Interviewer: The target is a type II toxin-antitoxin system VapC family toxin from Pseudomonadota, with this sequence: MMLRLNAVDVASVKDRPLLFDTNILLYLFGSANTNSNQSIIQTYSAMFGMCLKMGSRLCVDVLVLSEFINRFLRIQYDNHLTNARLDKKSLAFKQFRSSAEGMQAAHDIEAVVKDRILKQFQVVGKQFDTADIAAISFANTDFNDALLIQICQENSCVLVTHDADFNGANIDIVTANSRLR

The starting minibinder is: MKASDFTTEELYQLYLVAEIILALGANGAKNYPKAKELFDKLAGKKAEELSKEEVEKYLKEISEEIDKREAAQ

Here is the predicted structure of the unmutated complex.
């Protein structure tokens, strides 16, 4: 039976590597969007403080980092559109990336990753082969979630996530999301 | 205020913010406004006004209170 732990009980898995998914990185290191629940952010911040105090082994993988970087940049693009009173037809994301504002956003996320995340987290992964990919149902699962599950299994990680789409996953999970219980 | 005046959840938020301030400076704590507010209450002034040595002292106080509560279990 797979563990489903509340984020406040993360000490129960203090000796297990903890892999943080993209939404957790956004809560902890990203620019909060205007609709972010501050109670959720505070809960995961306390959990992260517990992990640091306990000396937990914290992990991210390349899929999570890639998604985190891309979502950060998309958030900055959307904020720029709002602040400049532009729409997607007048400034495409690709054009934003080449702009001064887009280049600054890229420098900002580079600093977040290199000076904060990589200082506290180990990058983990898995060599995927044909059989690993062939076993994934494209209709019944999100492909990237299926890969993350395999990475967690390979590295014996507990996944830290707020995403209820991992409900039923064959891995141990720490979460503040009651629908994952 | 003293570390003993805070809940255990608040102590872990305080621990996080103190570690971030030591690693990145007080500006790094801007992403955690509630935890920064708690830290300023503990210190009796804004974290921006503290030396690194003063932040280390508060981190030690926070850590010792957490350890005390864990030992009492």
């Amino acid at each position: 039976m797979m563990l489903r732990l509340n984020a406040v009980d993360v000490a129960s898995v203090k000796d297990r590597p903890l892999l943080f998914d993209t939404n957790i990185l956004l809560y902890l290191f990203g620019s909060a969007n205007t609709n972010s629940n501050q109670s959720i952010i505070q809960t995961y911040s306390a959990m992260f403080g517990m992990c640091l105090k306990m000396g937990s082994r914290l992990c991210v993988d390349v899929l999570v980092l890639s998604e985190f970087i891309n979502r950060f940049l998309r958030i900055q693009y959307d904020n720029h559109l709002t602040n400049a009173r532009l729409d997607k037809k007048s400034l495409a994301f690709k054009q934003f990336r080449s702009s001064a504002e887009g280049m600054q956003a890229a420098h900002d996320i580079e600093a977040v990753v290199k000076d904060r995340i990589l200082k506290q987290f180990q990058v983990v992964g898995k060599q995927f082969d044909t059989a690993d990919i062939a076993a994934i149902s494209f209709a019944n699962t999100d492909f990237n979630d299926a890969l993350l599950i395999q990475i967690c299994q390979e590295n014996s990680c507990v996944l830290v996530t707020h995403d209820a789409d991992f409900n039923g996953a064959n891995i141990d999970i720490v979460t503040a999301n009651s629908r994952l219980r | 205020m003293k570390a003993s005046d805070f809940t255990t959840e608040e102590l872990y938020q305080l621990y996080l913010v103190a570690e971030i301030i030591l690693a990145l400076g007080a500006n790094g704590a801007k992403n955690y406004p509630k935890a920064k507010e708690l830290f300023d209450k503990l210190a009796g002034k804004k974290a921006e006004e503290l030396s690194k040595e003063e932040v280390e002292k508060y981190l030690k106080e926070i850590s010792e209170e957490i350890d005390k509560r864990e030992a009492a279990q």

Designer: Every structure here is computed, and every verdict on binding comes from a predicted score for the interface, not a measurement.

Interviewer: How does the binder fare with L to W at position 16 and S to D at position 63?

Designer: Predicted binding is much weaker. In the starting design, L16 on helix 1 rests against target S45 and F48, and S63 on helix 4 hydrogen-bonds to target K53. The mutant cannot be placed reliably. Tryptophan may be too bulky, but either substitution could be responsible.

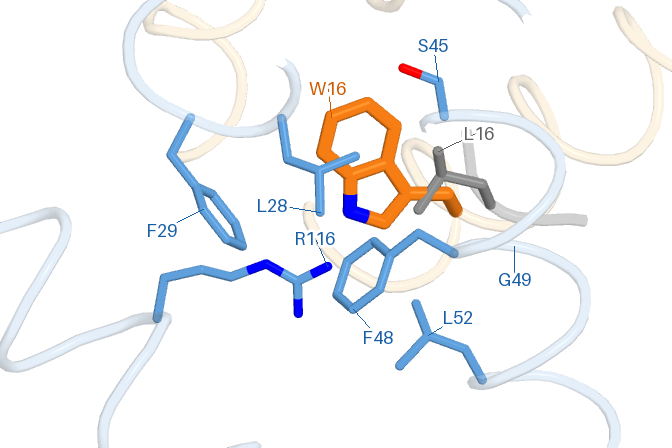
L to W at binder position 16 near target S45 and F48, with the old side chain gray, the new one orange and target residues blue. Dashes in these pictures mark polar contacts in a single prediction; only those that persist from model to model count as bonds in the text.

Interviewer: What about N to Y at position 31 with S to A at position 63?

Designer: That is far inferior by the score, and its placement is uncertain. The binder's loop residue N31 only grazes target F29 and R116, so a large ring may not fit there. Alanine also lacks the hydroxyl that bonds to target K53.

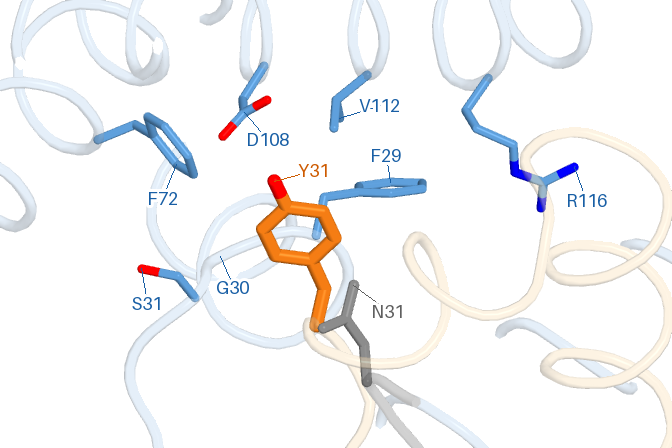
N to Y at binder position 31, near target F29, G30 and R116.

Interviewer: And Y to E at position 15 with D to E at position 67?

Designer: The calculation strongly disfavors it. Binder Y15 lies against target L52 and K53, while binder D67 forms a salt bridge with that lysine. No dependable arrangement emerges for the mutant. Position 67 keeps its charge but lengthens, and position 15 loses a ring suited to covering nonpolar atoms.

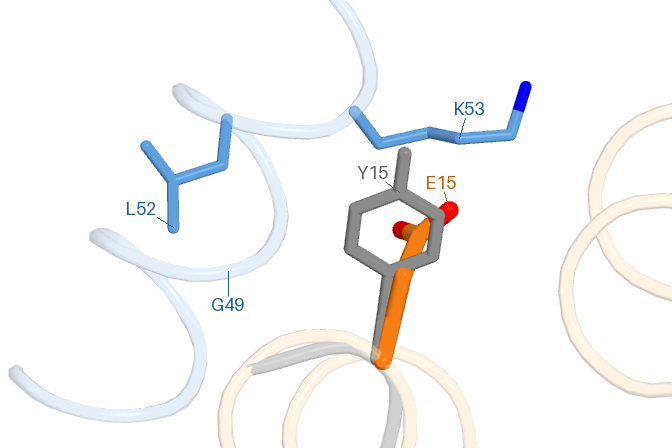
Y to E at binder position 15, overlaid on the earlier pose, with target L52 and K53.

Interviewer: Suppose it is Y to Q at position 15 and N to E at position 31.

Designer: Predicted binding is again much weaker, with no trustworthy docking. Neutral glutamine is also a poor imitation of the ring beside target L52. Glutamate could in principle pair with target R116, but nothing shows that it does.

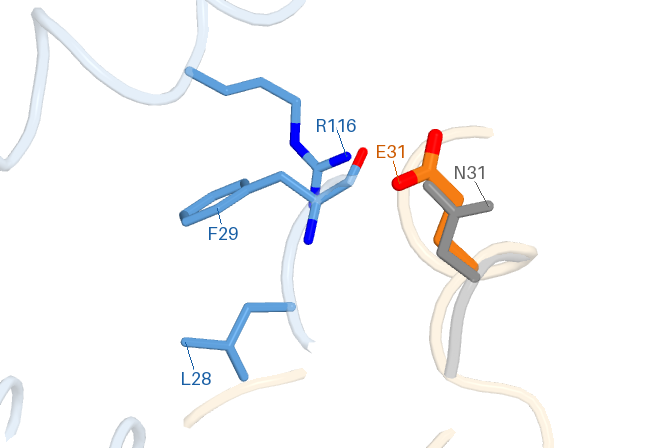
N to E at binder position 31, overlaid on the earlier pose, with target F29 and R116.

Interviewer: How about L to I at position 16 with G to F at position 28?

Designer: It is far inferior by the score, and its contacts are unresolved. Isoleucine branches nearer the backbone than leucine, which may alter the fit against target S45 and F48. Binder G28, on helix 2, just brushes target R116, and phenylalanine could crowd that approach.

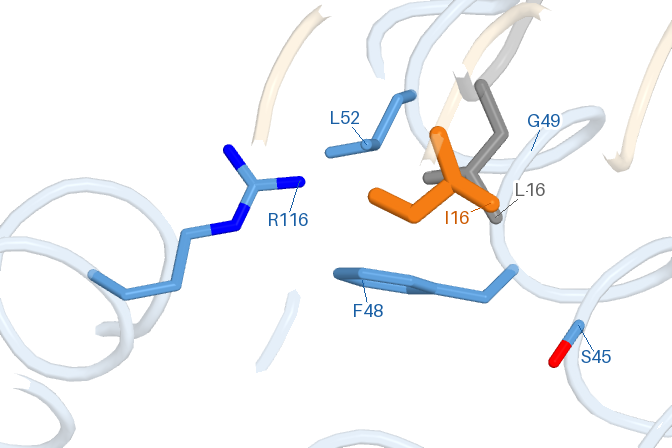
L to I at binder position 16, near target S45 and F48.

Interviewer: What comes of E to R at position 9 and N to D at position 31?

Designer: The pair is heavily disfavored by the calculation. Binder E9 skims target Q42, T43 and A46, and arginine reverses its charge. Aspartate keeps asparagine's shape but cannot donate a side-chain hydrogen bond. Without a credible model of the complex, I cannot separate these effects.

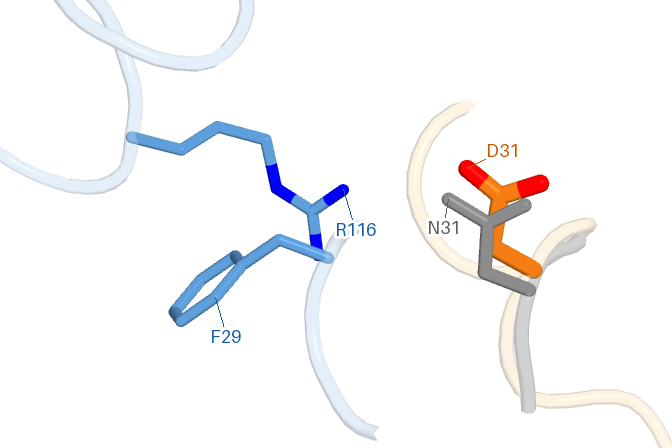
N to D at binder position 31, overlaid on the earlier pose, with target F29 and R116.

Interviewer: And Q to I at position 13 with Y to S at position 15?

Designer: Predicted binding is far weaker, and the binder finds no reliable seat. Its Q13 normally touches target A46. Isoleucine adds branching there, while serine is probably too short to cover target L52 and K53 as tyrosine does.

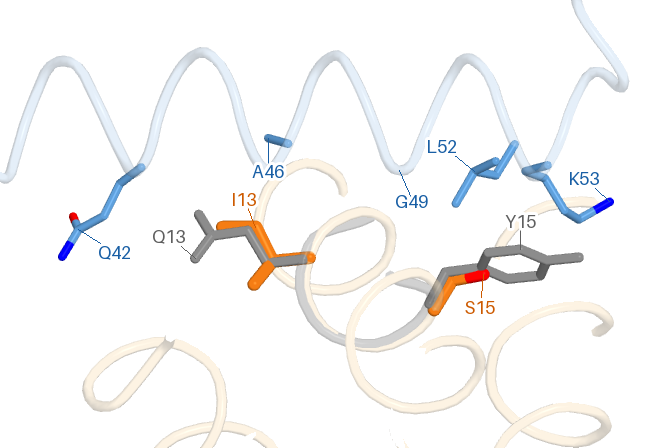
Q to I at binder position 13 and Y to S at 15, overlaid on the earlier pose, with target A46, L52 and K53.

Interviewer: What about Q to K at position 13 and Y to F at position 32?

Designer: That mutant is inferior by the score, also with an uncertain placement. The binder's loop residue Y32 contacts target L28 and S45 and hydrogen-bonds to R116 and the L28 backbone. Phenylalanine lacks its bonding hydroxyl, and lysine puts a charge beside nonpolar target A46. Either could be costly.

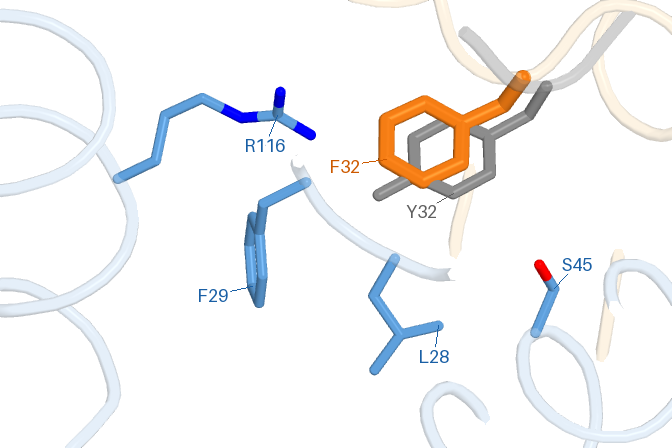
Y to F at binder position 32, overlaid on the earlier pose, with target L28, S45 and R116.

Interviewer: How does Q to M at position 13 do alone?

Designer: Predicted binding is much stronger, and this mutant becomes the incumbent. Glutamine contacts only target A46, whereas methionine lies across Q42, S45 and A46. The gain belongs to this substitution, and I infer that a flexible, unbranched, nonpolar chain follows the target helix more closely.

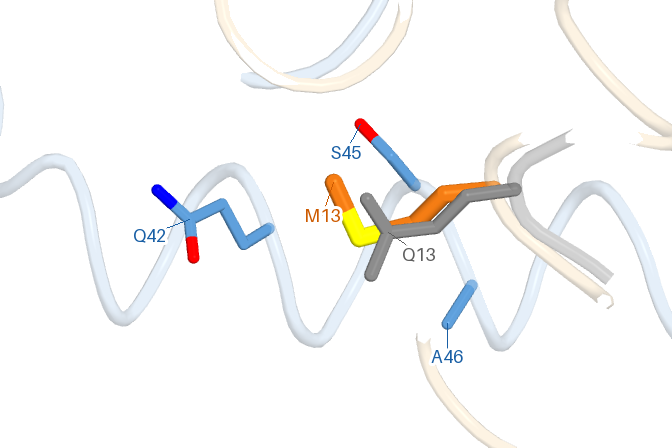
Q to M at binder position 13, with target Q42, S45 and A46.

Interviewer: With M13 in place, what does L to I at position 24 do?

Designer: It is about level by the score, so the incumbent keeps leucine. Both side chains lean from binder helix 1 onto target R116, presumably using its hydrocarbon stem, and that contact seems to tolerate either shape.

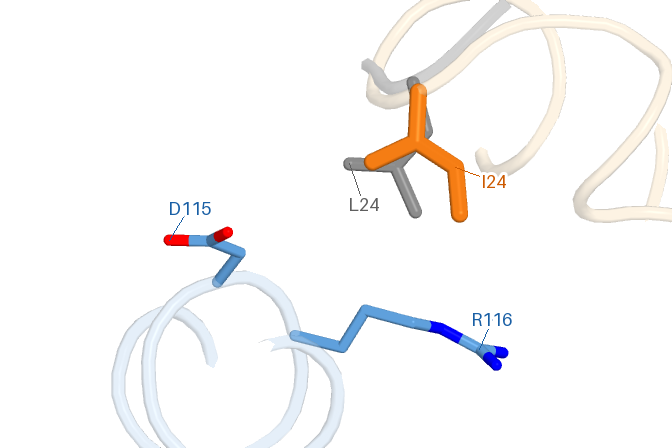
L to I at binder position 24, near target D115 and R116.

Interviewer: And M to L at position 13 with Y to I at position 15?

Designer: The calculation disfavors it. Leucine retains target S45 and A46 but misses Q42. Isoleucine keeps target K53 and trades L52 for G49, while binder E19 now meets L52. Both replacements are nonpolar, so the loss suggests that reach and shape matter too.

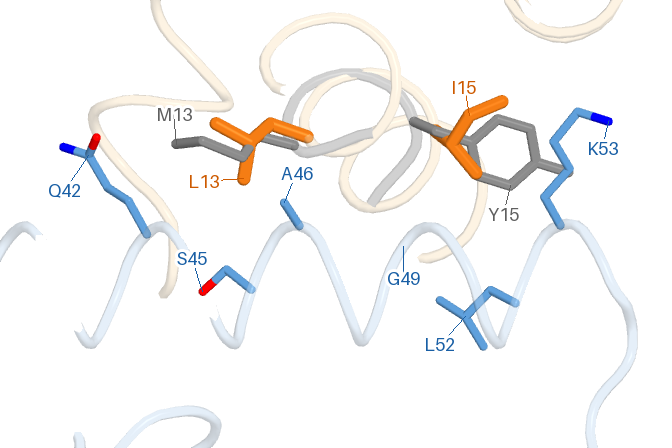
M to L at binder position 13 and Y to I at 15, with target Q42, A46, G49, L52 and K53.

Interviewer: What happens with E to N at position 9 and Y to T at position 15?

Designer: Predicted binding is far weaker, with no convincing placement. Binder E9 has only glancing contact with target T43 and A46, whereas Y15 covers L52 and K53. I suspect the lost ring, as with the other polar replacements there, though each comes with a second substitution.

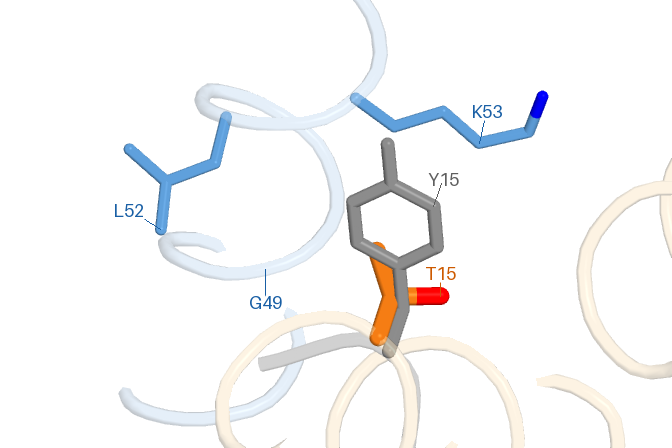
Y to T at binder position 15, near target G49, L52 and K53.

Interviewer: How about A to G at position 35 and E to D at position 64?

Designer: This mutant is superior by the score and becomes the incumbent. Neither position, on binder helices 3 and 4 respectively, touches the target consistently before or after, and binder M13 loses its contact with target S45. The contacts do not explain the gain.

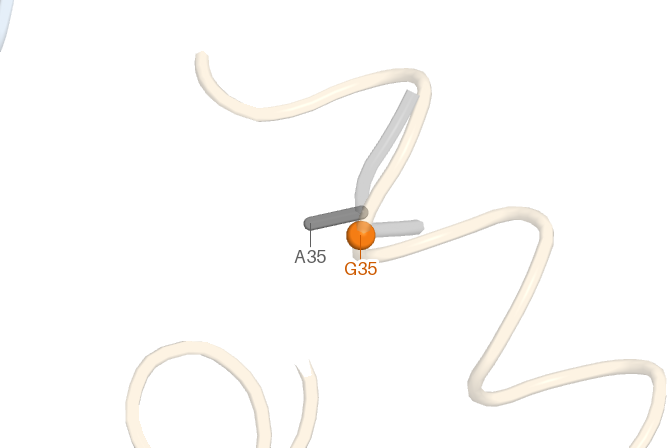
A to G at binder position 35, with no target residue close enough to draw.

Interviewer: What about Y to L at position 12 with N to Y at position 31?

Designer: It is strongly disfavored by the calculation. Leucine keeps binder Y12's contacts with target A46 and M50. In the incumbent, N31 hydrogen-bonds to the backbone of target F29 and G30. Tyrosine gives that up to contact target S31, F72 and V112 and bond to D108, and binder M13 regains target S45. These additions apparently cannot make up for the lost backbone bonds, the smaller residue at 12, or both.

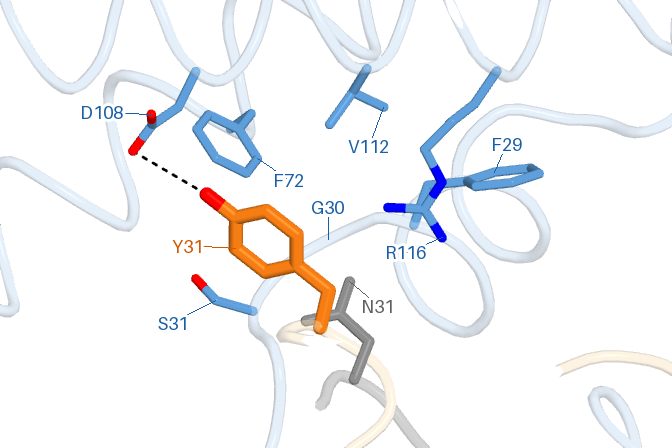
N to Y at binder position 31, with target F29, G30, S31, F72, D108 and V112.

Interviewer: And E to M at position 9 with I to Q at position 20?

Designer: Predicted binding is stronger, and both substitutions enter the incumbent. Methionine settles against target Q42 and T43, where glutamate only skims the helix. Binder I20 hardly reaches target R116, whereas glutamine's amide hydrogen-bonds to target Q120. Binder N31 also shifts, exchanging its backbone bond to target F29 for contact with that residue and a bond to R116. Either substitution, or both, could supply the gain.

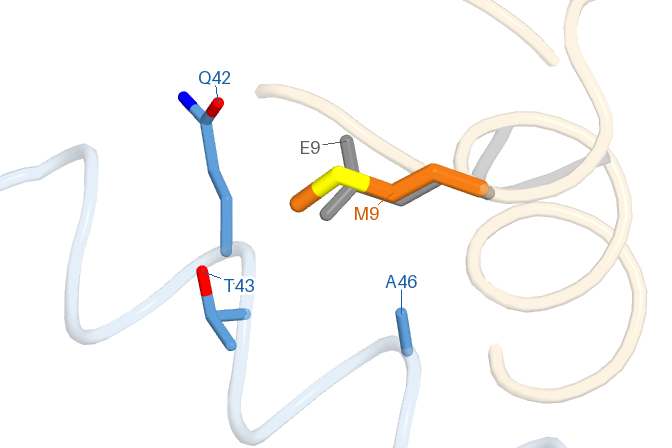
E to M at binder position 9, with target Q42, T43 and A46.

Interviewer: What of G to Q at position 28 and K to I at position 34?

Designer: Predicted binding is essentially unchanged, and the incumbent stays. Binder G28 bonds to target R116 through its backbone, and glutamine also bonds to R116. Isoleucine preserves lysine's contact with target Q42. Binder N31 loses its hold on target F29, G30 and R116, while binder M13, E19 and L24 pick up target S45, L52 and K119 respectively. These shifts may cancel out.

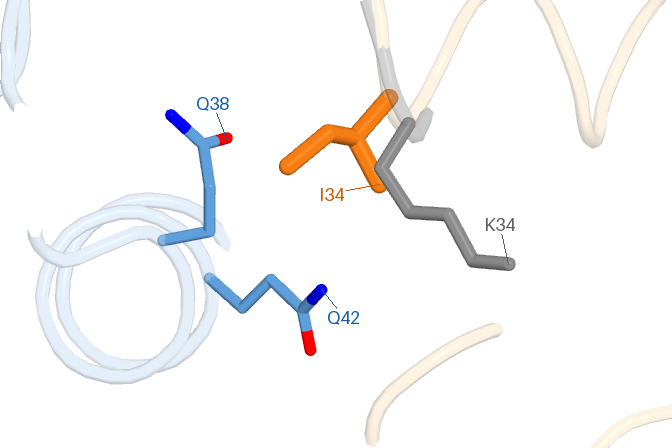
K to I at binder position 34, near target Q38 and Q42.

Interviewer: How do Y to L at position 15 and Q to E at position 20 fare?

Designer: The mutant is inferior by the score. Leucine, like isoleucine, keeps target K53 but trades L52 for G49. Glutamate exchanges the bond to target Q120 for a salt bridge with R116, while binder N31 loses target F29 and R116. Binder M9 moves from target T43 to A46, and binder Y12 and E19 gain target K53 and L52 respectively. The salt bridge may simply compete with the loop for R116, though the missing ring could equally explain the result.

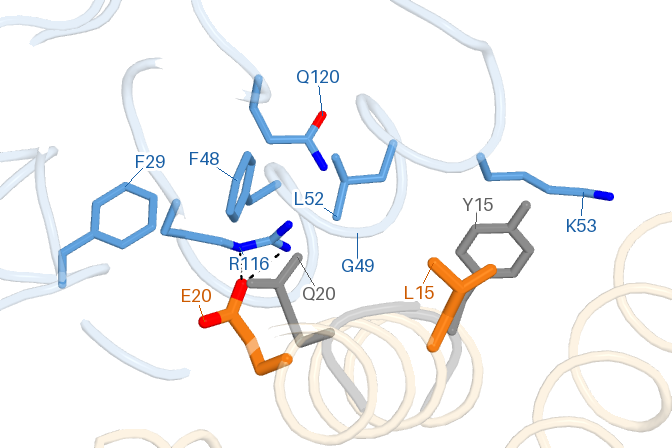
Y to L at binder position 15 and Q to E at 20, with target G49, L52, K53, R116 and Q120.

Interviewer: And I to F at position 66?

Designer: The calculation disfavors it. Both side chains contact target K53, but with phenylalanine, binder S63 loses its hydrogen bond to that lysine, and binder M9 leaves target Q42 and T43 for V8. I infer that the larger ring nudges the binder out of position.

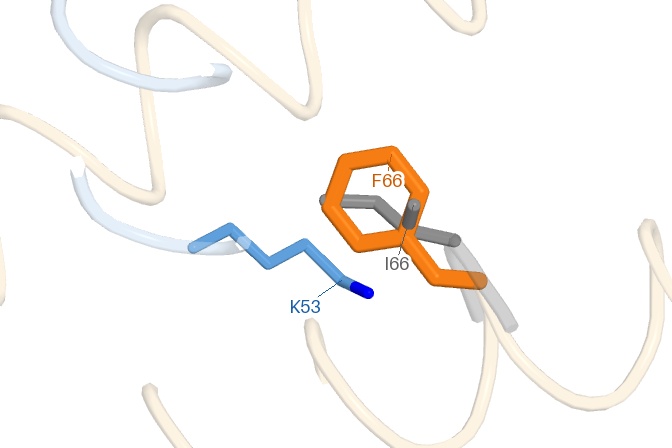
I to F at binder position 66, beside target K53.

Interviewer: Which design comes out best overall?

Designer: The incumbent carrying M9, M13, Q20, G35 and D64. It is far superior to the start by the score, and its interface is confidently predicted. Its sequence is: MKASDFTTMELYMLYLVAEQILALGANGAKNYPKGKELFDKLAGKKAEELSKEEVEKYLKEISDEIDKREAAQ

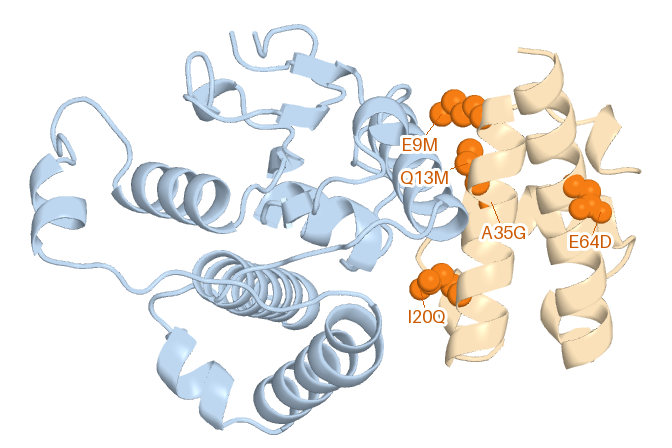
The whole final complex, with the target pale blue, the binder pale orange and side chains that differ from the start as orange spheres.

Interviewer: What does this target want from a binder?

Designer: The predictions favor a largely nonpolar face on binder helix 1, covering the target helix from Q42 to K53. Flexible methionine at 13 has the clearest support. It is joined by methionine at 9, tyrosines at 12 and 15, and leucine at 16.

Around target K53, they favor binder S63 for a hydrogen bond, D67 for a salt bridge and a moderately sized I66. Near target R116 and Q120, the preferred arrangement uses a neutral amide at binder position 20, with N31 and Y32 bonding to R116 and the target backbone. Position 24 accepts leucine or isoleucine, and 28 and 34 show some tolerance.

The predictions argue against phenylalanine at 66 and against replacing Y15, especially with a polar residue. They also discourage acids or tyrosine at 31, and tryptophan or isoleucine at 16. Apart from position 66, these cautions rest on paired substitutions and are less certain.